The starting design is a 76-residue helical minibinder set against a DUF6916 family protein from Roseateles.

Target sequence: MEPSYPQHQTFAPLLGERFELQYAGGETLSAELIEARPLGKAWLEGGRAPFSLLFKGPSAPALPQQIFRLAHPALQALDVFLVPVEAHADGVRYEAVFN

Starting binder sequence: HLSPEERRELANRLILELRNEIFDAVYELIEAGDPDIIEILKEYIRELRRVGRENRVSEVTVEQAVGYLIVIVARN

Predicted complex (target, then binder):
């Protein structure tokens, strides 16, 4: 079954929870959802209201932008783009933008 | 004959590679100050969506690739 297209409200109740991010070779990385933010009106005609998520993963490894399989018990698995946007001593922040 | 999982991974890799190529082209247009960048971006988005449909890539995955391209243009 294909997953439903998520909305900002899909993720808002999961703020502060940990997600598993599966990447190359079946490896996984645990990251905390630290921000779910609406980005205003649809950017393109006929589009959805965009939003962003910010995940905090460990400081190492710092992974490049790629498609991860995002998993959480409350969700069907999703293949999502994450882009590292900041690296801090306490972890790397990854952004997902939903259009 | 690929498994459903192998087919999904191959299709996702195709979209990632195409998005990366588009990203590079868009970045060069931003740096050049190309006056047609918005129309060119729209054409790239249509192509990315078409390739996604043809290869049965999840709408979620395709639209996130699209969203990221829009964000990079909007932030520059």
């Amino acid at each position: 079954m294909e997953p439903s297209y998520p909305q900002h409200q899909t993720f808002a109740p999961l703020l502060g929870e940990r997600f598993e991010l599966q990447y190359a070779g079946g490896e996984t990385l645990s990251a905390e959802l630290i921000e779910a933010r609406p980005l205003g009106k649809a950017w393109l005609e006929g589009g959805r209201a965009p939003f962003s998520l910010l995940f905090k993963g460990p400081s190492a490894p710092a992974l490049p932008q790629q498609i991860f399989r995002l998993a959480h018990p409350a969700l069907q698995a999703l293949d999502v783009f994450l882009v590292p946007v900041e690296a801090h001593a306490d972890g790397v922040r990854y952004e997902a933008v939903f259009n | 004959h690929l498994s459903p999982e192998e087919r999904r991974e191959l299709a996702n890799r195709l979209i990632l590679e195409l998005r990366n190529e588009i990203f590079d082209a868009v970045y060069e247009l931003i740096e050049a100050g190309d006056p047609d960048i918005i129309e060119i971006l729209k054409e790239y988005i249509r192509e990315l969506r078409r390739v996604g449909r043809e290869n049965r890539v999840s709408e979620v995955t395709v639209e996130q690739a699209v969203g990221y391209l829009i964000v990079i243009v909007a932030r520059n």

The binder lays helices 1 and 3 across the target's strands and neighbouring loops. Helix 1 meets the target's R69, D79, Q65 and F81. Helix 3 runs from the target's Y5 and R48, over V80, F81 and F98, to W43, V97 and E95. All structures and outcomes here are computed predictions, and none has been checked at the bench.

Every substitution is in the binder, and each mutant is compared with the template, the best design so far.

## Mutant 1: R8K

Problem: R8, in helix 1, lies near the target's similarly charged R69. Would ordering R8K give us a better binder?

Solution: No, an equivalent one is predicted. Lysine forms a salt bridge with the target's D79, while the binder's T61 loses its hydrogen bond to that residue's backbone. Gain and loss may cancel, so R8 stays.

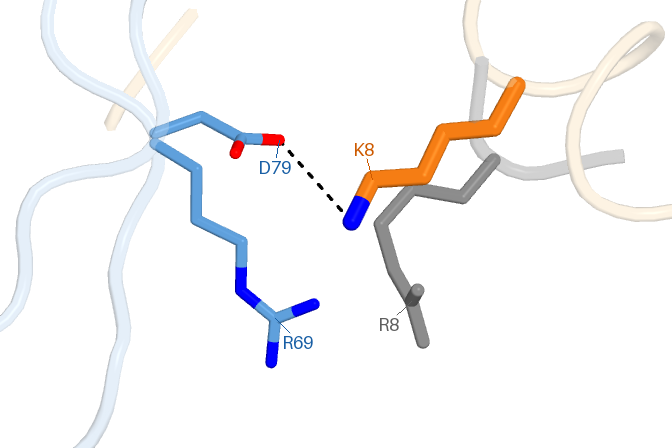
R8K beside the target's R69 and D79, with the old side chain gray, the new one orange and target residues blue. In every panel, a dashed line is a polar contact in that particular model; only those that persist from model to model count as bonds in the text.

## Mutant 2: R49W

Problem: R49, in helix 2, only grazes the target's L44 and N99. Does R49W favour or disfavour binding?

Solution: It is predicted to disfavour binding. The mutant has no reliable pose, so contacts cannot explain the result. Perhaps the rigid indole fits poorly at this edge.

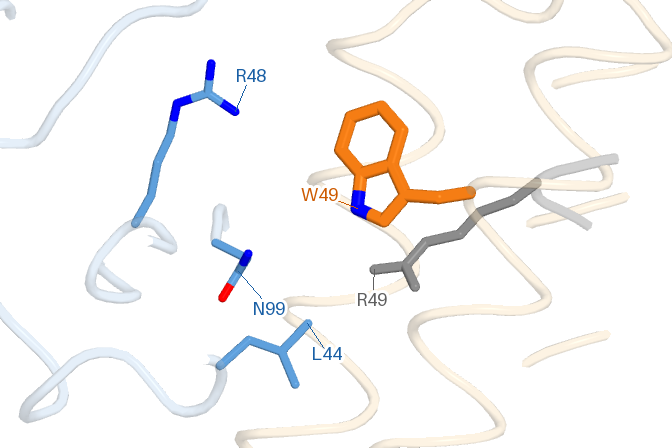
R49W with the target's L44, R48 and N99.

## Mutant 3: E59Q

Problem: E59, in helix 3, rests on the target's Y5 and forms a salt bridge with its R48. Is E59Q a favourable change?

Solution: It is neutral in the prediction. Both contacts go, as does the hydrogen bond from the binder's E63 to the target's N99. New hydrogen bonds, including ones from the binder's S58 and Q59 to the target's E2, may compensate. We keep E59.

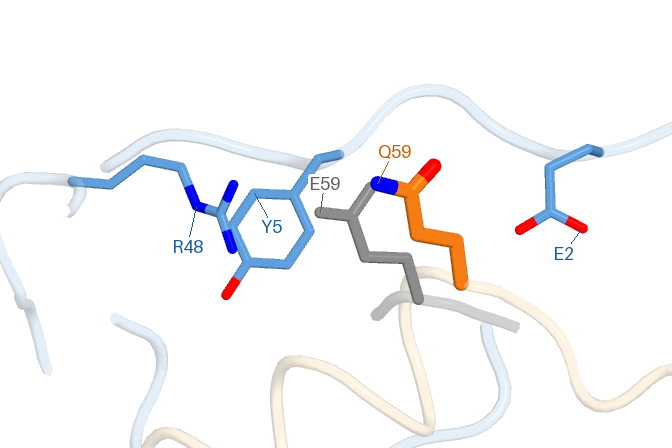
E59Q with the target's E2, Y5 and R48.

## Mutant 4: G67N

Problem: G67, in helix 3, brushes the target's W43, V97 and N99. Is G67N affinity-enhancing, affinity-reducing or neutral?

Solution: Affinity-reducing, by prediction, and no dependable pose emerges. Glycine probably lets the helix lie close to the target, leaving little room for a side chain.

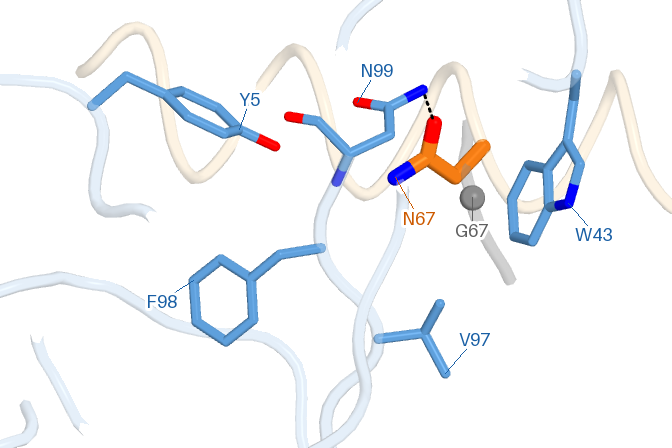
G67N with the target's Y5, W43, V97, F98 and N99.

## Mutant 5: E63P

Problem: E63, in helix 3, lies against the target's Y5 and hydrogen-bonds to its N99. How would E63P change engagement?

Solution: It is expected to weaken engagement greatly, and the complex cannot be placed with confidence. Proline cannot make that side-chain bond and lacks the backbone NH a helix uses, so it may distort the main binding helix.

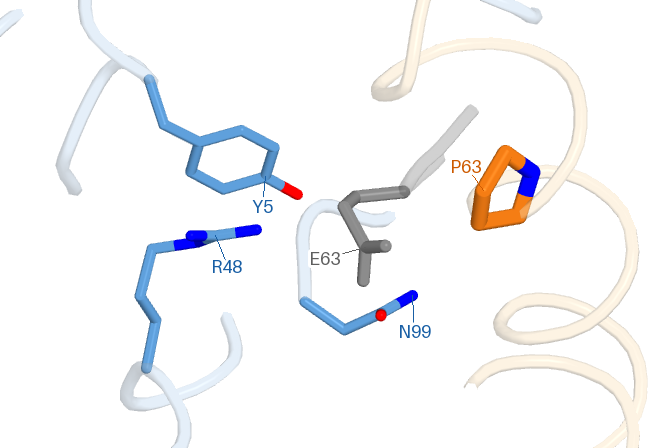
E63P with the target's Y5, R48 and N99.

## Mutant 6: A65M

Problem: A65, in helix 3, scarcely reaches the target's F81. Would the binder bind better or worse after A65M?

Solution: Better, in the model. Methionine packs against the target's I67, probably filling hydrophobic space that alanine leaves empty. The binder's R8 settles against the target's R69 and D79, and its V60 against F98, although its V71 slips off V97. This mutant becomes the template.

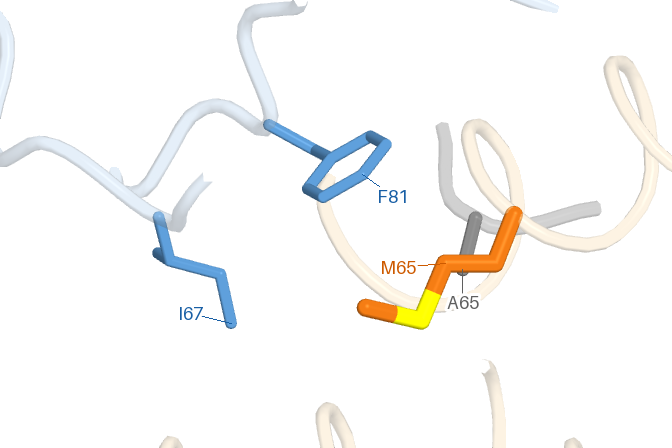
A65M with the target's I67 and F81.

## Mutant 7: N12V

Problem: N12, in helix 1, touches the target's I67 and hydrogen-bonds to its D79. Would ordering N12V give us a better binder?

Solution: No, a worse one is predicted, with an uncertain pose. Valine has no side-chain donor for the aspartate, and its branched shape suits helices poorly. Either could contribute.

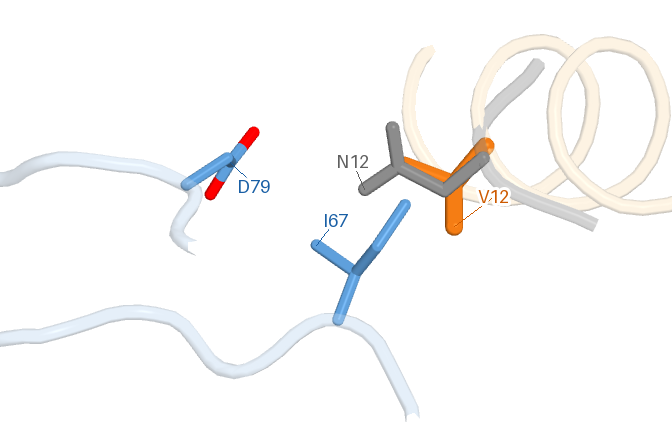
N12V with the target's I67 and D79.

## Mutant 8: N12E

Problem: The template still has N12 against the target's I67 and bonded to its D79. Does N12E favour or disfavour binding?

Solution: The prediction is that it disfavours binding. Glutamate keeps the I67 contact but puts negative charge beside D79, and the binder's R8 no longer packs against the target's R69 and D79. Trading a hydrogen bond for repulsion is the likely cost.

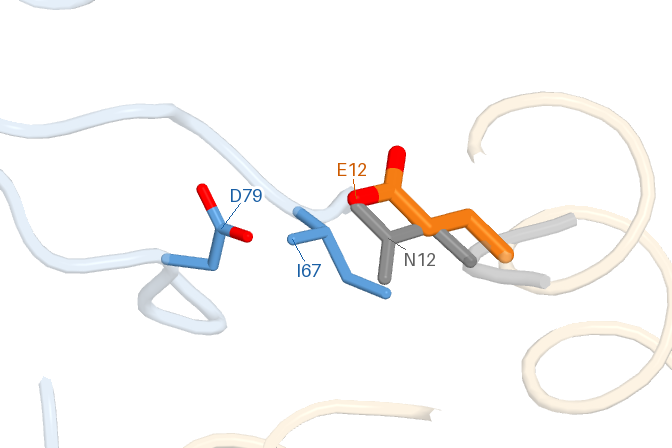
N12E with the target's I67 and D79.

## Mutant 9: Y68V

Problem: Y68, in helix 3, covers the target's F81, V83 and V97 and hydrogen-bonds to the backbone of E95 and V97. Is Y68V favourable for binding?

Solution: No, it is computed to be unfavourable. Valine makes no lasting contact, and the binder's E59 and E63 lose contacts with the target's Y5 and N99, respectively. Valine is hydrophobic, but apparently too short to stand in for the ring.

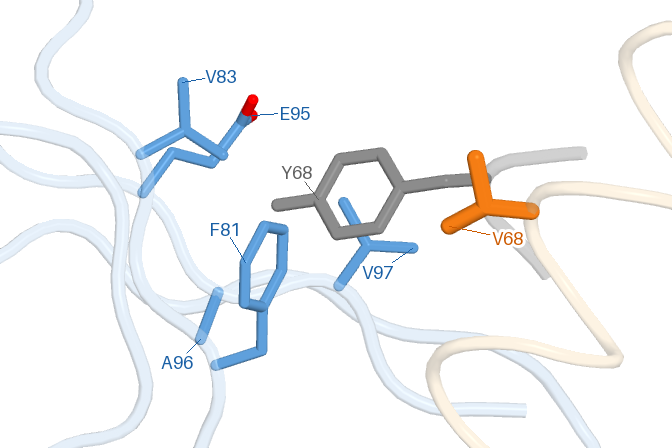
Y68V with the target's F81, V83, E95, A96 and V97.

## Mutant 10: L16F

Problem: L16, in helix 1, sits against the target's Q66 and F81. How should we classify L16F's effect on affinity?

Solution: As affinity-reducing, in the model. Phenylalanine still meets F81 but touches the target's Q65 in place of Q66. That small shift explains little, though leucine's shape may simply fit better.

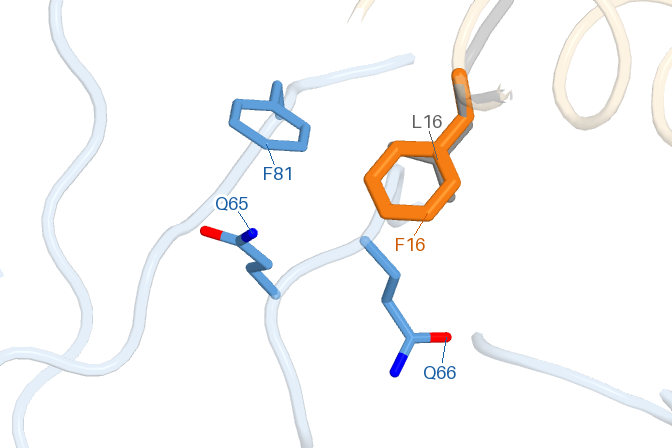
L16F with the target's Q65, Q66 and F81.

## Mutant 11: G67R

Problem: In the current template, G67 lightly touches the target's W43 and N99. How would G67R change engagement?

Solution: It is predicted to weaken engagement. Arginine reaches the target's W43, P50, V97 and N99, but the binder's E63 and Y68 lose hydrogen bonds to N99 and V97, and its I70 leaves the target's L44. As with asparagine, added bulk probably unseats the helix.

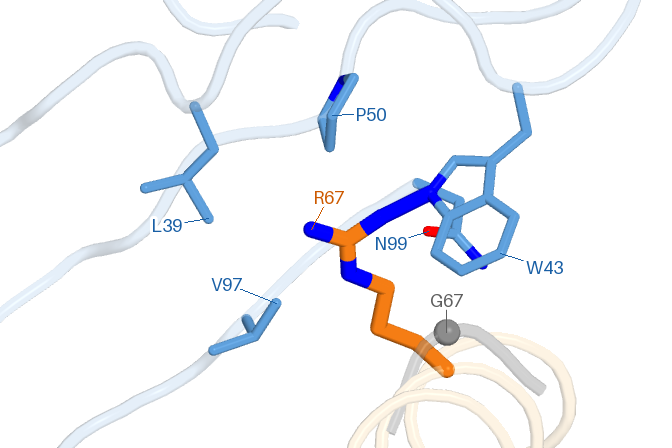
G67R with the target's L39, W43, P50, V97 and N99.

## Mutant 12: R8F

Problem: R8 now packs against the target's R69, despite their like charges, and forms a salt bridge with its D79. Would binding be better or worse after R8F?

Solution: Worse, according to the prediction. The ring touches the target's I67, F68, R69 and D79 but cannot form a salt bridge. The binder's E59 and E63 also lose contacts. Since lysine was tolerated earlier, positive charge may matter more here than extra packing.

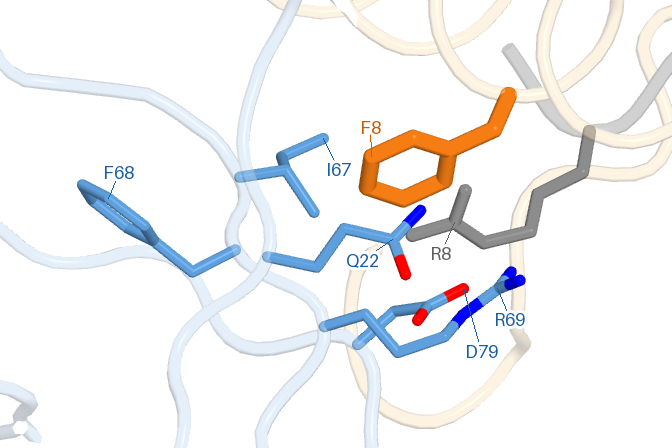
R8F with the target's Q22, I67, F68, R69 and D79.

## Mutant 13: R19Y

Problem: R19, in helix 1, leans on the target's F81. Would ordering R19Y give us a better binder?

Solution: Yes, a far better one is predicted. Tyrosine also packs on F81, while the binder's Q64 gains contact with the target's V97 and its Y68 loses a hydrogen bond there. These changes hardly explain so large a gain, but an aromatic ring may suit F81 better than a flexible, charged chain. The template is now A65M/R19Y.

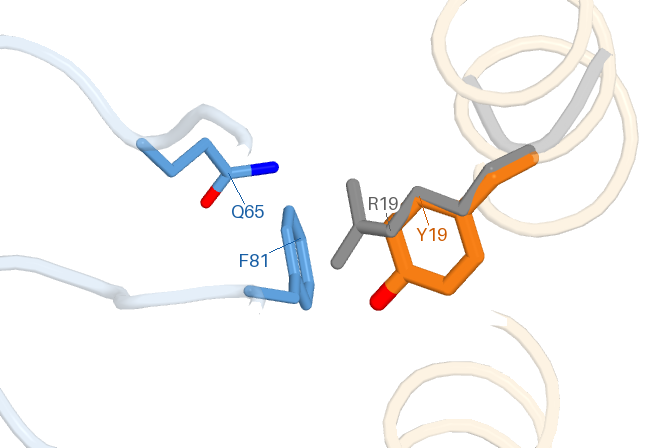
R19Y with the target's Q65 and F81.

## Mutant 14: N12Q

Problem: N12 retains its contact with the target's I67 and its hydrogen bond to D79. Does N12Q favour or disfavour binding?

Solution: It is expected to do neither. Glutamine preserves both interactions, though the binder's R8 packs less against D79. Set beside valine and glutamate, this suggests that a neutral amide suits the position, at either length. N12 stays.

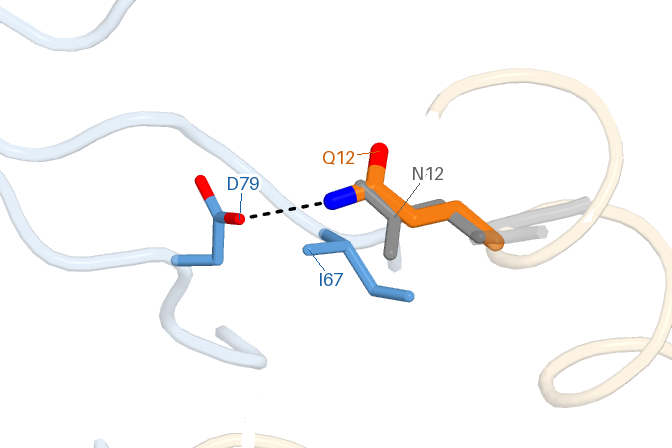
N12Q with the target's I67 and D79.

## Mutant 15: R8Q

Problem: R8 still lies against the target's R69 and pairs with its D79. Is R8Q a favourable change?

Solution: No, it is predicted to be unfavourable. Glutamine only skims D79, and a new hydrogen bond from the binder's Y68 to the target's E95 does not make up the difference. The salt bridge seems worth more than relief from repulsion, consistent with the lysine and phenylalanine mutants.

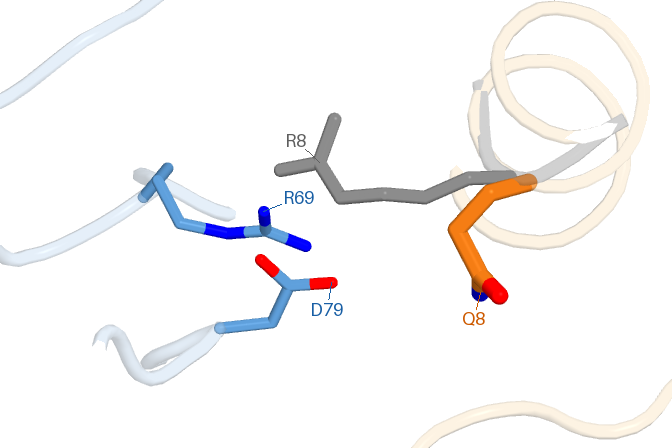
R8Q with the target's R69 and D79.

## Mutant 16: V57S

Problem: V57, in the loop before helix 3, has no persistent contact with the target. Is V57S affinity-enhancing, affinity-reducing or neutral?

Solution: Neutral, by prediction. Serine also stays clear of the target. Nearby, the binder's T61 trades its hydrogen bond to the backbone of the target's D79 for packing on D79 and V80, apparently an even exchange. We keep V57.

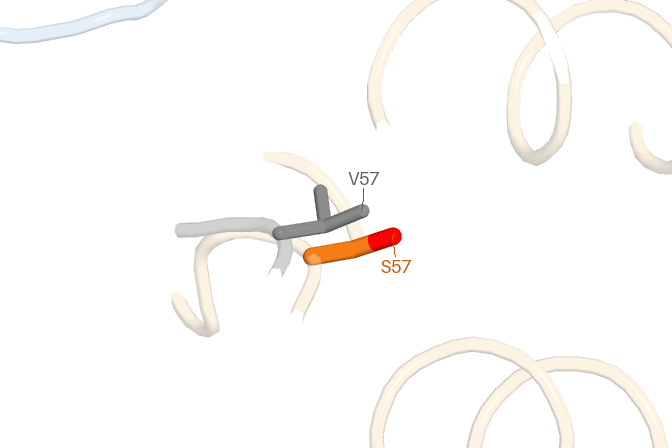
V57S, with no target residue close enough to be drawn.

## Mutant 17: Q64N

Problem: Q64, in helix 3, contacts the target's V80, F81, V97 and F98 and hydrogen-bonds to the backbone of F81 and V97. How would Q64N change engagement?

Solution: It is predicted to strengthen engagement. Asparagine keeps both hydrogen bonds while packing only on F81. The binder's V60 gains the target's V80, its V71 regains V97, and its T61 forms a backbone-to-backbone hydrogen bond with D79. The shorter amide may let the helix sit closer, outweighing contacts lost by the binder's R8 and Y68. Q64N joins the template.

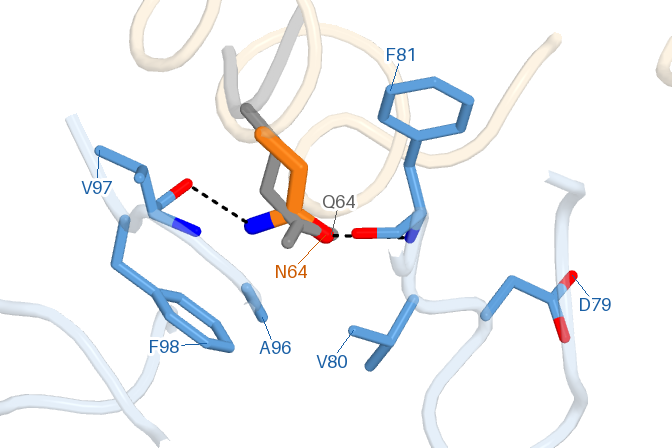
Q64N with the target's D79, V80, F81, A96, V97 and F98.

## What this target wants

The best design is A65M/R19Y/Q64N, predicted to bind far better than the start, with a confidently modelled interface.

Final binder sequence: HLSPEERRELANRLILELYNEIFDAVYELIEAGDPDIIEILKEYIRELRRVGRENRVSEVTVENMVGYLIVIVARN

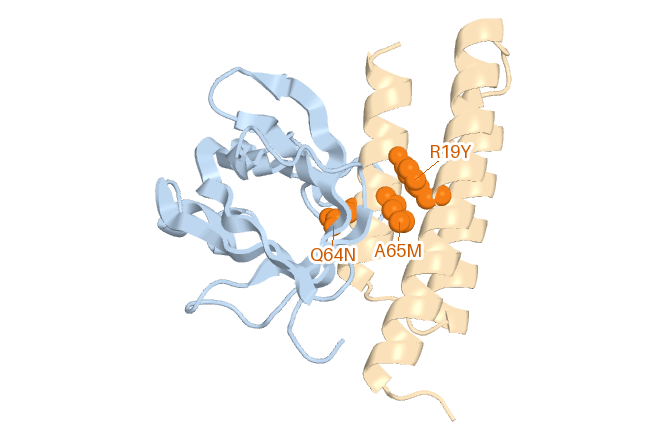
The final complex, with the target pale blue, the binder pale orange and the side chains that differ from the start as orange spheres.

The predictions favour hydrophobic cover around the target's F81 and I67: leucine at binder position 16, tyrosine at 19 and methionine at 65. They also favour a short amide at 64 to bond with the target's backbone, and tyrosine at 68 over the target's V83. Near the target's D79, they prefer positive charge at binder position 8 and a neutral amide at 12.

The binder's V60, T61, I70, V71 and R75 also contribute contacts, though no mutant probes them. Its E63 reaches the target's Y5 and N99, while positions 57 and 59 each tolerate the one substitution tried.

The predictions argue against proline at binder position 63, added bulk at G67, tryptophan at 49, phenylalanine at 16, a small residue at 68, valine or negative charge at 12, and loss of the charge at 8. Extra contacts appear to help only when the rest of the interface can stay seated.